# A helical minibinder against a DUF3168 domain-containing protein

The surface covered by the binder was a set of beta strands and their adjoining loops, with nonpolar side chains, exposed backbone and charged residues lying close together. It belonged to the target, a DUF3168 domain-containing protein from Methylobacteriaceae.

Target sequence: MIPELALRDGVMELLRASPEVAALVQDKVFDGVPSDDDAAELPWIAMGPIRSQPVDAGEAYGWIVTLKVFAESADFDRTPAWTIARAAIAAVAKVQLPDGDVFLDELKINGAGDVIDPGAIKTVWFDVACLMAAG

The starting design was a 93-residue minibinder that met this surface through its first three helices.

Starting sequence: NEEERKKLRRLLLRVGYWFALYVENGDEEDYEKAKKYAKEYVKERKKQGRDFRKALFYFGSFEEKYGDAFDDFLDDTEFEDEEFKRLLRKYFR

Predicted structure:
């Protein structure tokens, strides 16, 4: 199991299963920005960068894995993007991973913010920081 | 036994996780969680009949990574065990 990708998959599954998220973006939960071939229209949620760092706890094997999630909309103001982000945060707080050699032991929504953008797309991000323990 | 060692490893990983988030964000709730798990870790080691040498070694690994910030964290943490507090002062001050 690749813990970074397992977190991504688990988060995407919860987002797709959330009625509140579905009401806002339907099935538009993507890994990265959808290609032009997908013909997808805003609003959507996209998985962003993943970063991973070891917890240096001697013989204990664990990582802090952080996934950035984007909520994006084509609107006059930032309210729709923030509304999507808050629904997504509520949904991902429940993430669980399949049984395996690595488990999700702790989770924090480790910040959220928006991008000040003069353009037509409004973007809100949030970070999901997880302790991934071997074990 | 393995379940006892697993419990200790998870508590120690939680200390590292919450302290790392504190360093990143300055969130006092993260700092308090790190203190909670550090105290639980020391209590659990004593409950299992284990000495504190490995606890000092592993906290030393965090101190090597985070420097004075972790030293301040250890000073701020109100450990209850008198033997552990004595050893901590001896090896970290």

Every structure and binding change here came from a computational model that assessed predicted interfaces, and none was measured. Each trial made one or more swaps in the reference, meaning the best design up to that point. Swapped residues always belong to the binder, and the residues they touch belong to the target.

Trial 1. Y17F+Y58H+F62Y changed three aromatic residues. Tyr17, on helix 1, lay against the target's Ile64, Glu106, Ala129, Cys130 and Leu131 and hydrogen-bonded to the backbone of Lys108 and Ala129. On helix 3, Tyr58 touched Gly58 and Phe62 touched Ala57. With these swaps, binding held steady, per the model. Phe17 kept the packing without the hydrogen bonds, His58 moved to Ala57, and Tyr62 reached Val55 as well as Ala57. Gains and losses may have cancelled, or each swap may have mattered little.

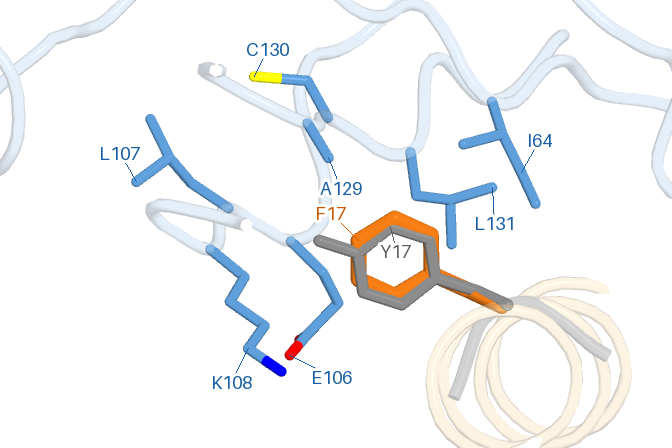
Y17F, with the old side chain in gray, the new one in orange and the target's residues, including Ile64, Lys108 and Ala129, in blue. Only one of the repeated predictions is pictured each time, with dashes for its possible hydrogen bonds; the text counts only contacts that most of the models share.

Trial 2. In L13I+Y17N+K65P, Tyr17 was swapped along with Leu13, which nestled among the target's Val55, Ala60, Tyr61, Gly62 and Leu131, and Lys65, which bonded to the Pro54 backbone and paired with Asp56. Predicted binding went down sharply. The model could not place this binder reliably, so there were no new contacts to read. Reshaping Leu13, removing a broad ring and putting proline into helix 3 were all plausible causes.

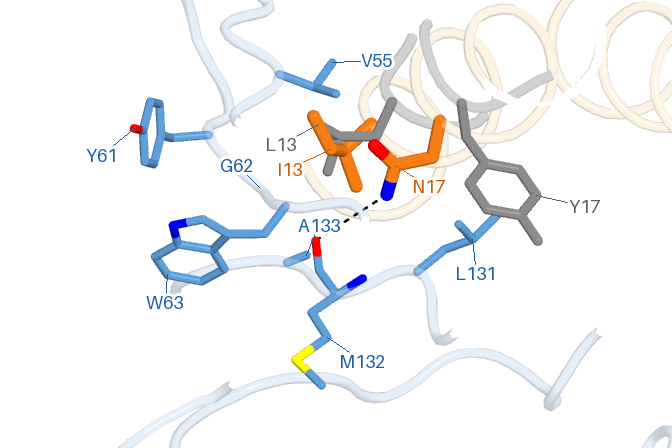
L13I and Y17N, shown with the target's Val55, Tyr61, Gly62 and Leu131.

Trial 3. A20T+L21A+F62M replaced Ala20, which only grazed the target's Ile64, Leu21, which rested on Lys108, and Phe62, which rested on Ala57. Given these swaps, the model expected greatly diminished binding. No dependable complex emerged. Threonine suits a helix less well than alanine, and alanine offers little cover for a lysine's hydrocarbon stem, but no single swap could be blamed.

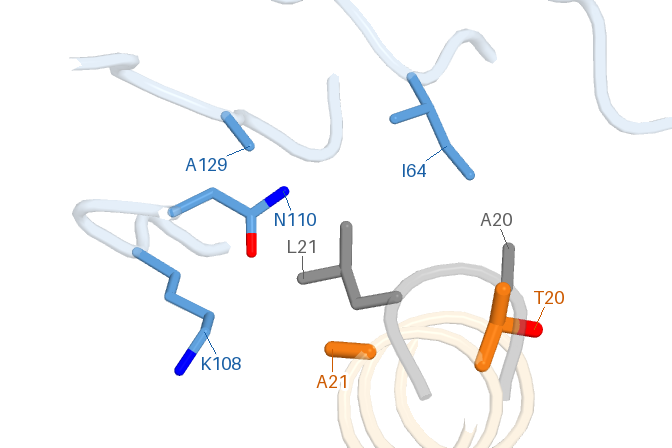
L21A and A20T beside the target's Ile64, Lys108 and Asn110.

Trial 4. R9Y+L13Y+D30Y put tyrosine in place of Arg9, which touched the target's Ala60, Leu13 in its mostly nonpolar patch, and Asp30 on helix 2, which formed a salt bridge with Lys108. Once these swaps were made, the modelled interaction was severely undermined. The binder's position was again uncertain. A ring may have been too bulky for the space around Leu13, although the swaps also removed two charges.

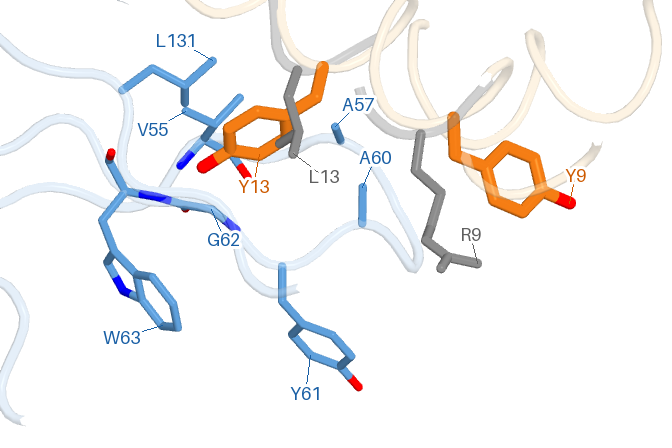
L13Y and R9Y, with the variant laid onto the earlier design's pose, near the target's Val55, Ala60 and Leu131.

Trial 5. Y58H alone changed the ring that lay against Gly58 in a target loop. Introduced into this binder, it was a neutral change for predicted binding. His58 touched Gly58 and Glu59 and hydrogen-bonded to the Ala57 backbone. The added bond brought no clear benefit, perhaps because water competes well for polar groups at the rim of an interface. Tyr58 stayed.

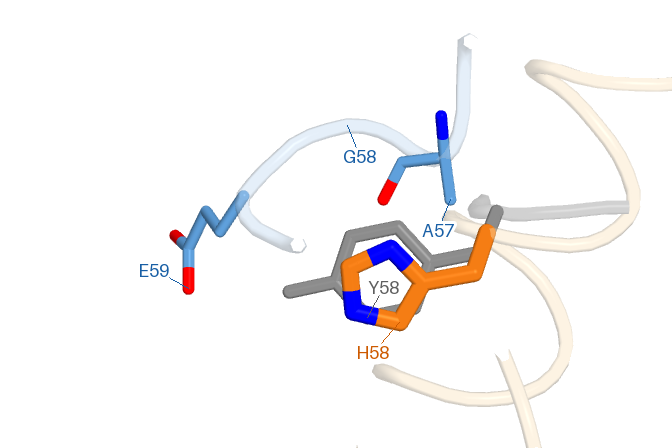
Y58H next to the target's Ala57, Gly58 and Glu59.

Trial 6. R9L replaced the helix 1 arginine that leaned on the target's Ala60. The binder bearing it was predicted to stick far worse than the reference. Leu9 touched both Glu59 and Ala60, but the binder's Leu12 lost Ala57 and its Leu13 lost Gly62. Arginine's length and positive charge may have helped seat the helix beside this acidic turn, though no salt bridge from Arg9 was seen.

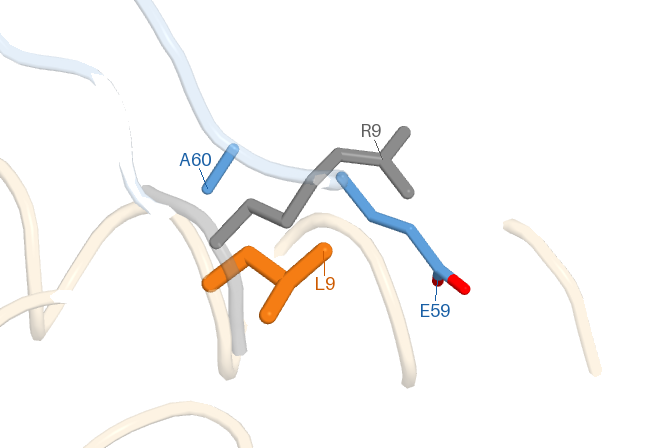
R9L alongside the target's Glu59 and Ala60.

Trial 7. F62Y added a hydroxyl to the helix 3 ring that rested on the target's Ala57. Binding to the target rose, per the model. Tyr62 kept Ala57, packed against Val55 and hydrogen-bonded to the Val55 backbone. The binder's Leu13 also gained Ala133 and its Ser61 gained Ala57, while Lys65 lost its salt bridge to Asp56. Tyrosine probably suited a strand that offered both nonpolar side chains and free backbone groups. This design became the reference. Its gain hinted that another swap in trial 1 had carried an offsetting cost, possibly Y17F, since Y58H alone was neutral.

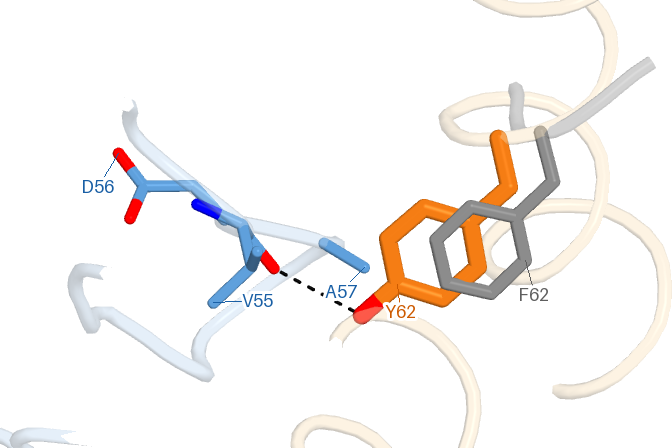
F62Y with the target's Val55, Asp56 and Ala57.

Trial 8. R9V shortened Arg9, which in the new reference touched the target's Glu59 and Ala60. Predicted binding went down steeply. Val9 scarcely reached Ala57 and Ala60, and the binder's Leu12 and Leu13 lost their contacts with Ala57 and Ala60, respectively. As with leucine, a shorter, uncharged side chain seemed to unsettle the neighbouring packing on helix 1.

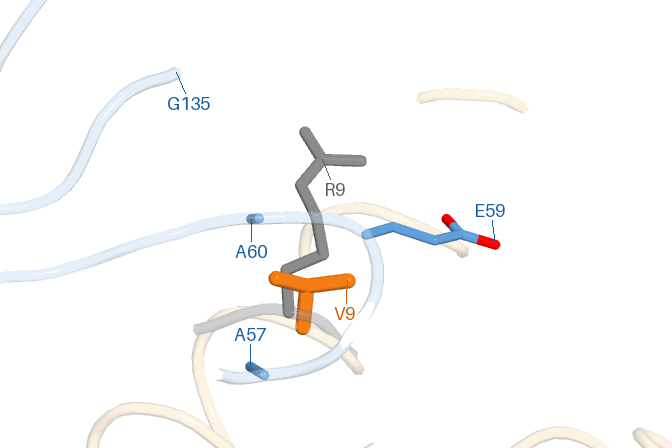
R9V near the target's Ala57, Glu59 and Ala60.

Trial 9. D30W exchanged the aspartate paired with the target's Lys108 for a large aromatic residue. Given this swap, the model expected much weaker binding. Trp30 packed on Lys108 and Asn110, but the salt bridge was gone, and the binder's Tyr17 lost its bond to the Lys108 backbone and its packing on Ala129. Extra bulk apparently could not replace the charge, and it may have nudged helix 1 out of place.

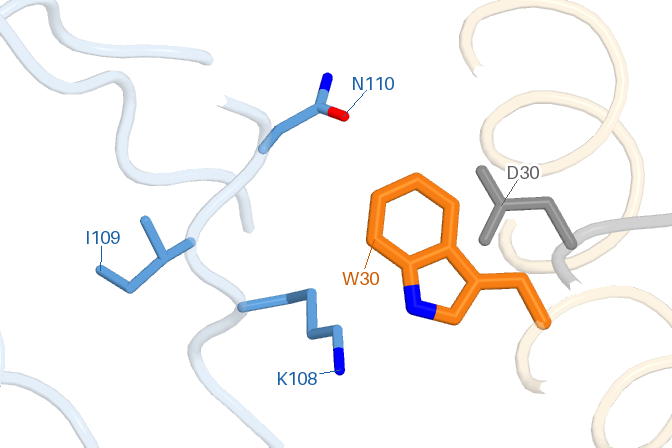
D30W beside the target's Lys108, Ile109 and Asn110.

Trial 10. E24K reversed the charge of Glu24, which formed a salt bridge from helix 1 to the target's Arg51. Once it was made, the modelled interaction was weakened. Lys24 found no lasting partner, and a new bridge between the binder's Arg10 and the target's Asp105 did not make up the loss. The likely reason was that an attractive pair had become two positive charges.

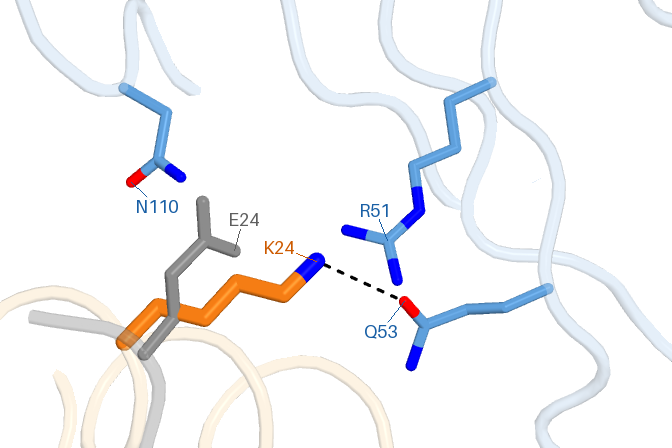
E24K with the target's Arg51, Gln53 and Asn110.

Trial 11. R10K+Y37F+S61D made one swap in each contacting helix. Arg10 had touched the target's Phe103 and bonded to the Gly135 backbone, Tyr37 had hydrogen-bonded to Glu106, and Ser61 had touched Ala57. Together, the swaps were an improvement for predicted binding. Lys10 settled on Leu104, Phe37 only brushed Asp105, and Asp61 added a hydrogen bond to the Gly58 backbone. The binder's Tyr17 and Trp18 gained hydrogen bonds to the Glu106 backbone and to Asp105, respectively, while its Arg14 let go of Glu106. A better fit along this acidic loop may explain the gain, but no one swap could be credited. All three were carried into the new reference.

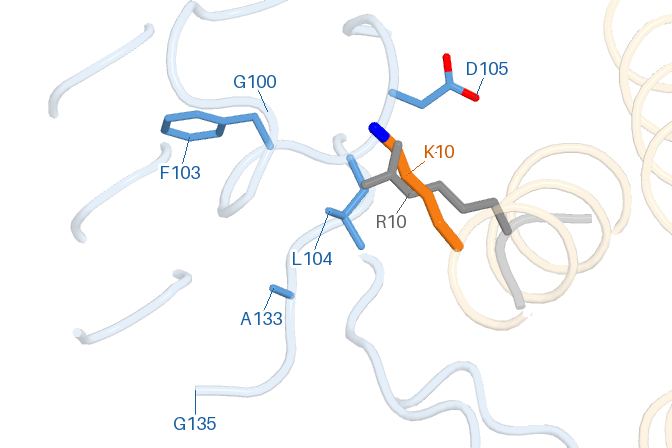
R10K near the target's Phe103, Leu104, Asp105 and Gly135.

Trial 12. G16N+W18Q+D27S altered Gly16, which lay just within reach of the target's Val55 and Ile64, Trp18, which spanned Asp105, Glu106 and Lys108, and the loop residue Asp27, which paired with Lys108. The binder bearing these swaps was expected to stick much less well than the reference. The model gave it no trustworthy placement. Crowding at position 16, loss of the broad indole and loss of a salt bridge could each have contributed.

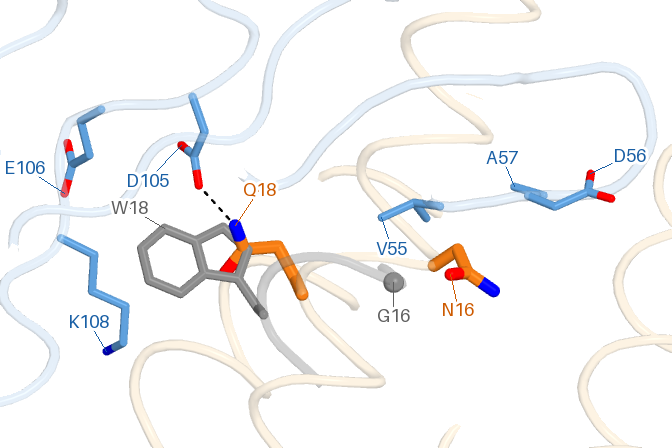
W18Q and G16N, shown with the target's Val55, Asp105, Glu106 and Lys108.

Trial 13. Y62L replaced the tyrosine that in this reference packed on the target's Val55 and Ala57, now without a hydrogen bond. Binding dropped heavily, per the model. Leu62 kept only Ala57, and the binder's Tyr17 and Trp18 both lost contact with Asp105. Leucine was probably too short to bridge to Val55, which suggested that tyrosine's reach mattered as well as its polarity.

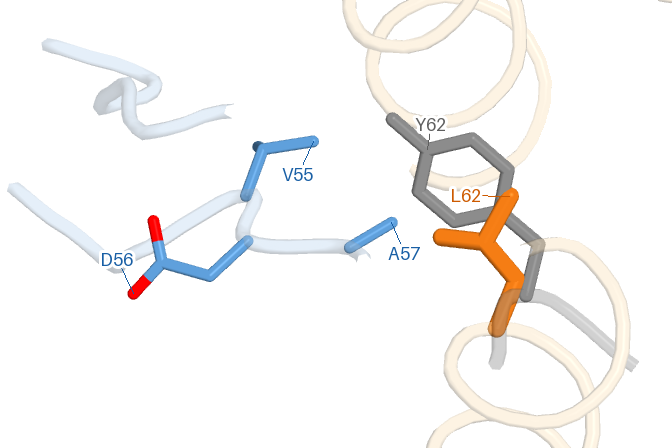
Y62L beside the target's Val55, Asp56 and Ala57.

Trial 14. R14A trimmed the helix 1 arginine that packed against the target's Asp105 and formed a salt bridge with it. Predicted binding went down. Ala14 made only glancing contact with Asp105 and Leu131, and no other contacts changed. The cost therefore probably reflected the missing charge pair and the packing supplied by arginine's long stem.

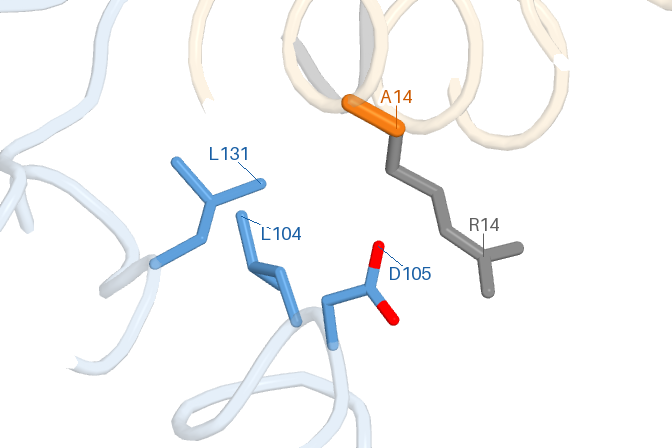
R14A with the target's Leu104, Asp105 and Leu131.

Trial 15. L13M+E29T+Y62F changed Leu13 and Tyr62, which both touched the target's Val55, and Glu29 on helix 2, which lightly touched Lys94. Given these swaps, the model expected far poorer binding. Met13 kept Ala60, Tyr61 and Leu131 and gained Ala133, but left Val55 and Gly62. Phe62 held only Ala57, and Thr29 had no stable partner. Losing Val55 from both sides was a plausible cause, though the swaps were not separated here.

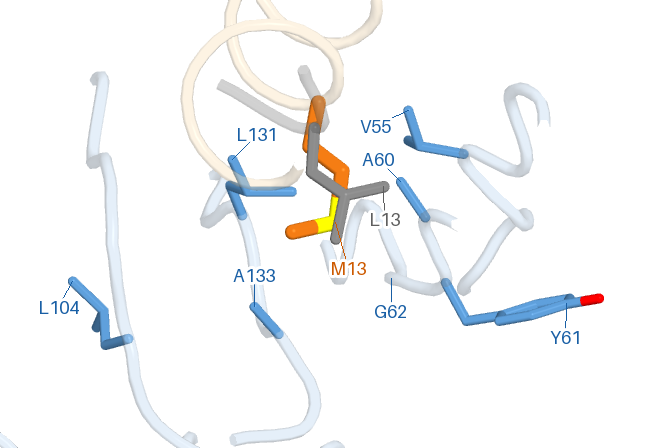
L13M among the target's Val55, Ala60, Tyr61, Leu131 and Ala133.

Trial 16. D61S restored the starting serine in place of Asp61, which touched the target's Ala57 and bonded to the Gly58 backbone. Once it was made, the modelled interaction was preserved at about the level of the reference. Ser61 kept the packing without the hydrogen bond. That bond thus seemed dispensable, and the gain in trial 11 more likely came from R10K, Y37F or both. The reference kept Asp61.

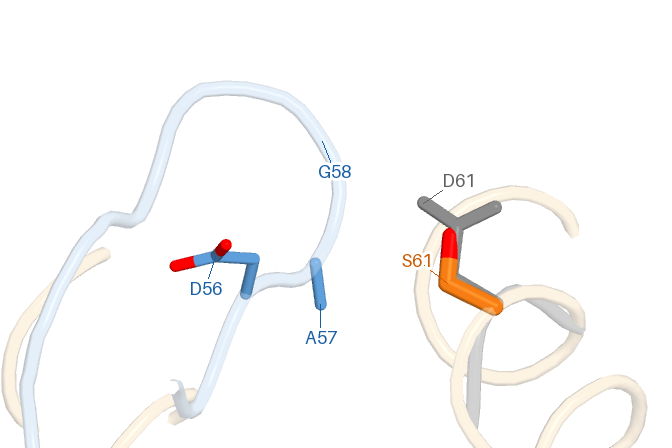
D61S next to the target's Asp56, Ala57 and Gly58.

Trial 17. Y62H put a smaller, more polar ring in place of the tyrosine lying on the target's Val55 and Ala57. Introduced into this binder, it was a major setback for predicted binding. His62 lost both contacts and only skimmed Asp56, while the binder's Asp61 came away from Ala57 and Gly58. Histidine presumably lacked the length and nonpolar area to hold helix 3 against the strand.

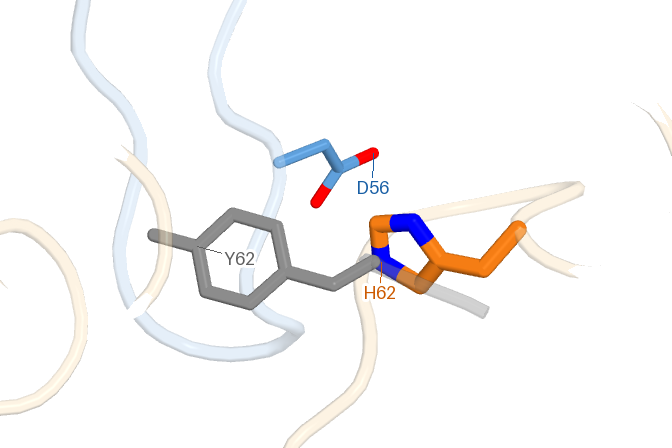
Y62H, with the old binder laid onto the new pose, beside the target's Asp56.

Trial 18. R9T+Y17F+N25E changed three helix 1 residues. Arg9 touched the target's Ala60, Tyr17 lay across the strands and bonded to the backbone of Glu106 and Ala129, and Asn25 hydrogen-bonded to Asn110. The binder bearing these swaps was predicted to stick far worse than the reference. Thr9 still touched Ala60, Phe17 kept most of its packing but neither hydrogen bond, and Glu25 hardly reached Asn110. The binder's Lys33 also lost a salt bridge to Glu106. The earlier swaps at Arg9 made R9T a suspect, but the lost hydrogen bonds could also have contributed.

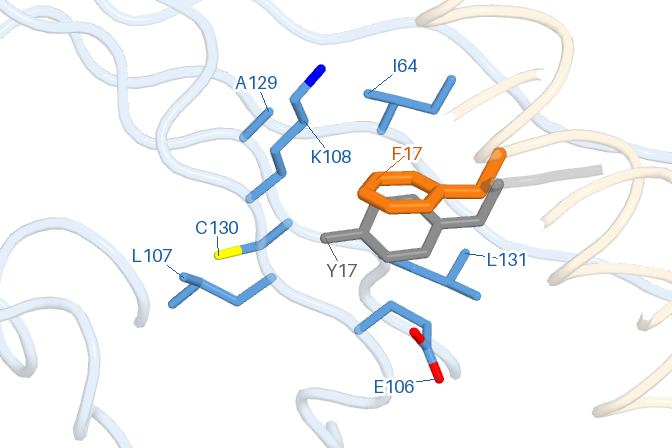
Y17F with the target's Ile64, Glu106, Ala129 and Leu131.

The best design overall was the one from trial 11, which differed from the start by R10K+Y37F+S61D+F62Y. It was predicted to bind far better than the starting design, and its interface was modelled with confidence.

Final sequence: NEEERKKLRKLLLRVGYWFALYVENGDEEDYEKAKKFAKEYVKERKKQGRDFRKALFYFGDYEEKYGDAFDDFLDDTEFEDEEFKRLLRKYFR

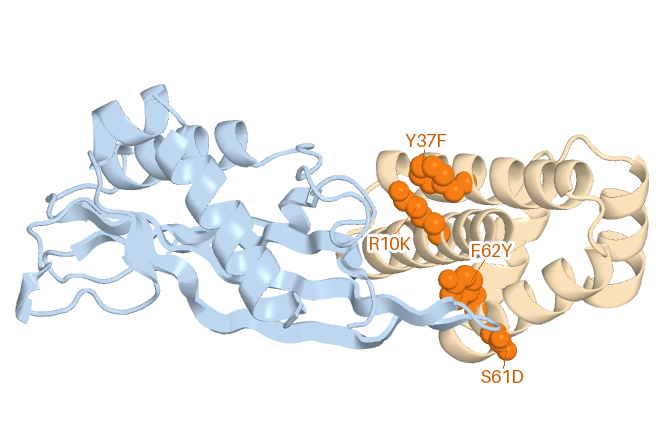
The whole final complex, with the target in pale blue, the binder in pale orange and the side chains that differ from the start as orange spheres.

For this target, the predictions favor a binder whose first helix lays Leu13 into the patch around the target's Val55 and Leu131, and Tyr17 across Ile64 and Ala129 with its hydroxyl near the backbone. The binder's Trp18 and Leu21 extend this packing toward the target's Lys108. These four positions were changed only in combinations, so their individual importance is inferred. The evidence is more direct at binder position 62, where tyrosine, spanning the target's Val55 and Ala57, was preferred to phenylalanine, leucine and histidine.

Around this core, the predictions favor arginine at binder position 9 and matched charges: Arg14 facing the target's Asp105, Glu24 facing Arg51, and Asp30 facing Lys108. Lys10 and Phe37 are best kept as a pair, whereas position 58 accepted tyrosine or histidine and position 61 accepted serine or aspartate. The swaps to avoid are those that shorten the side chain at position 9 or 62, or that remove or reverse those matched charges, even when the replacement offers more nonpolar surface.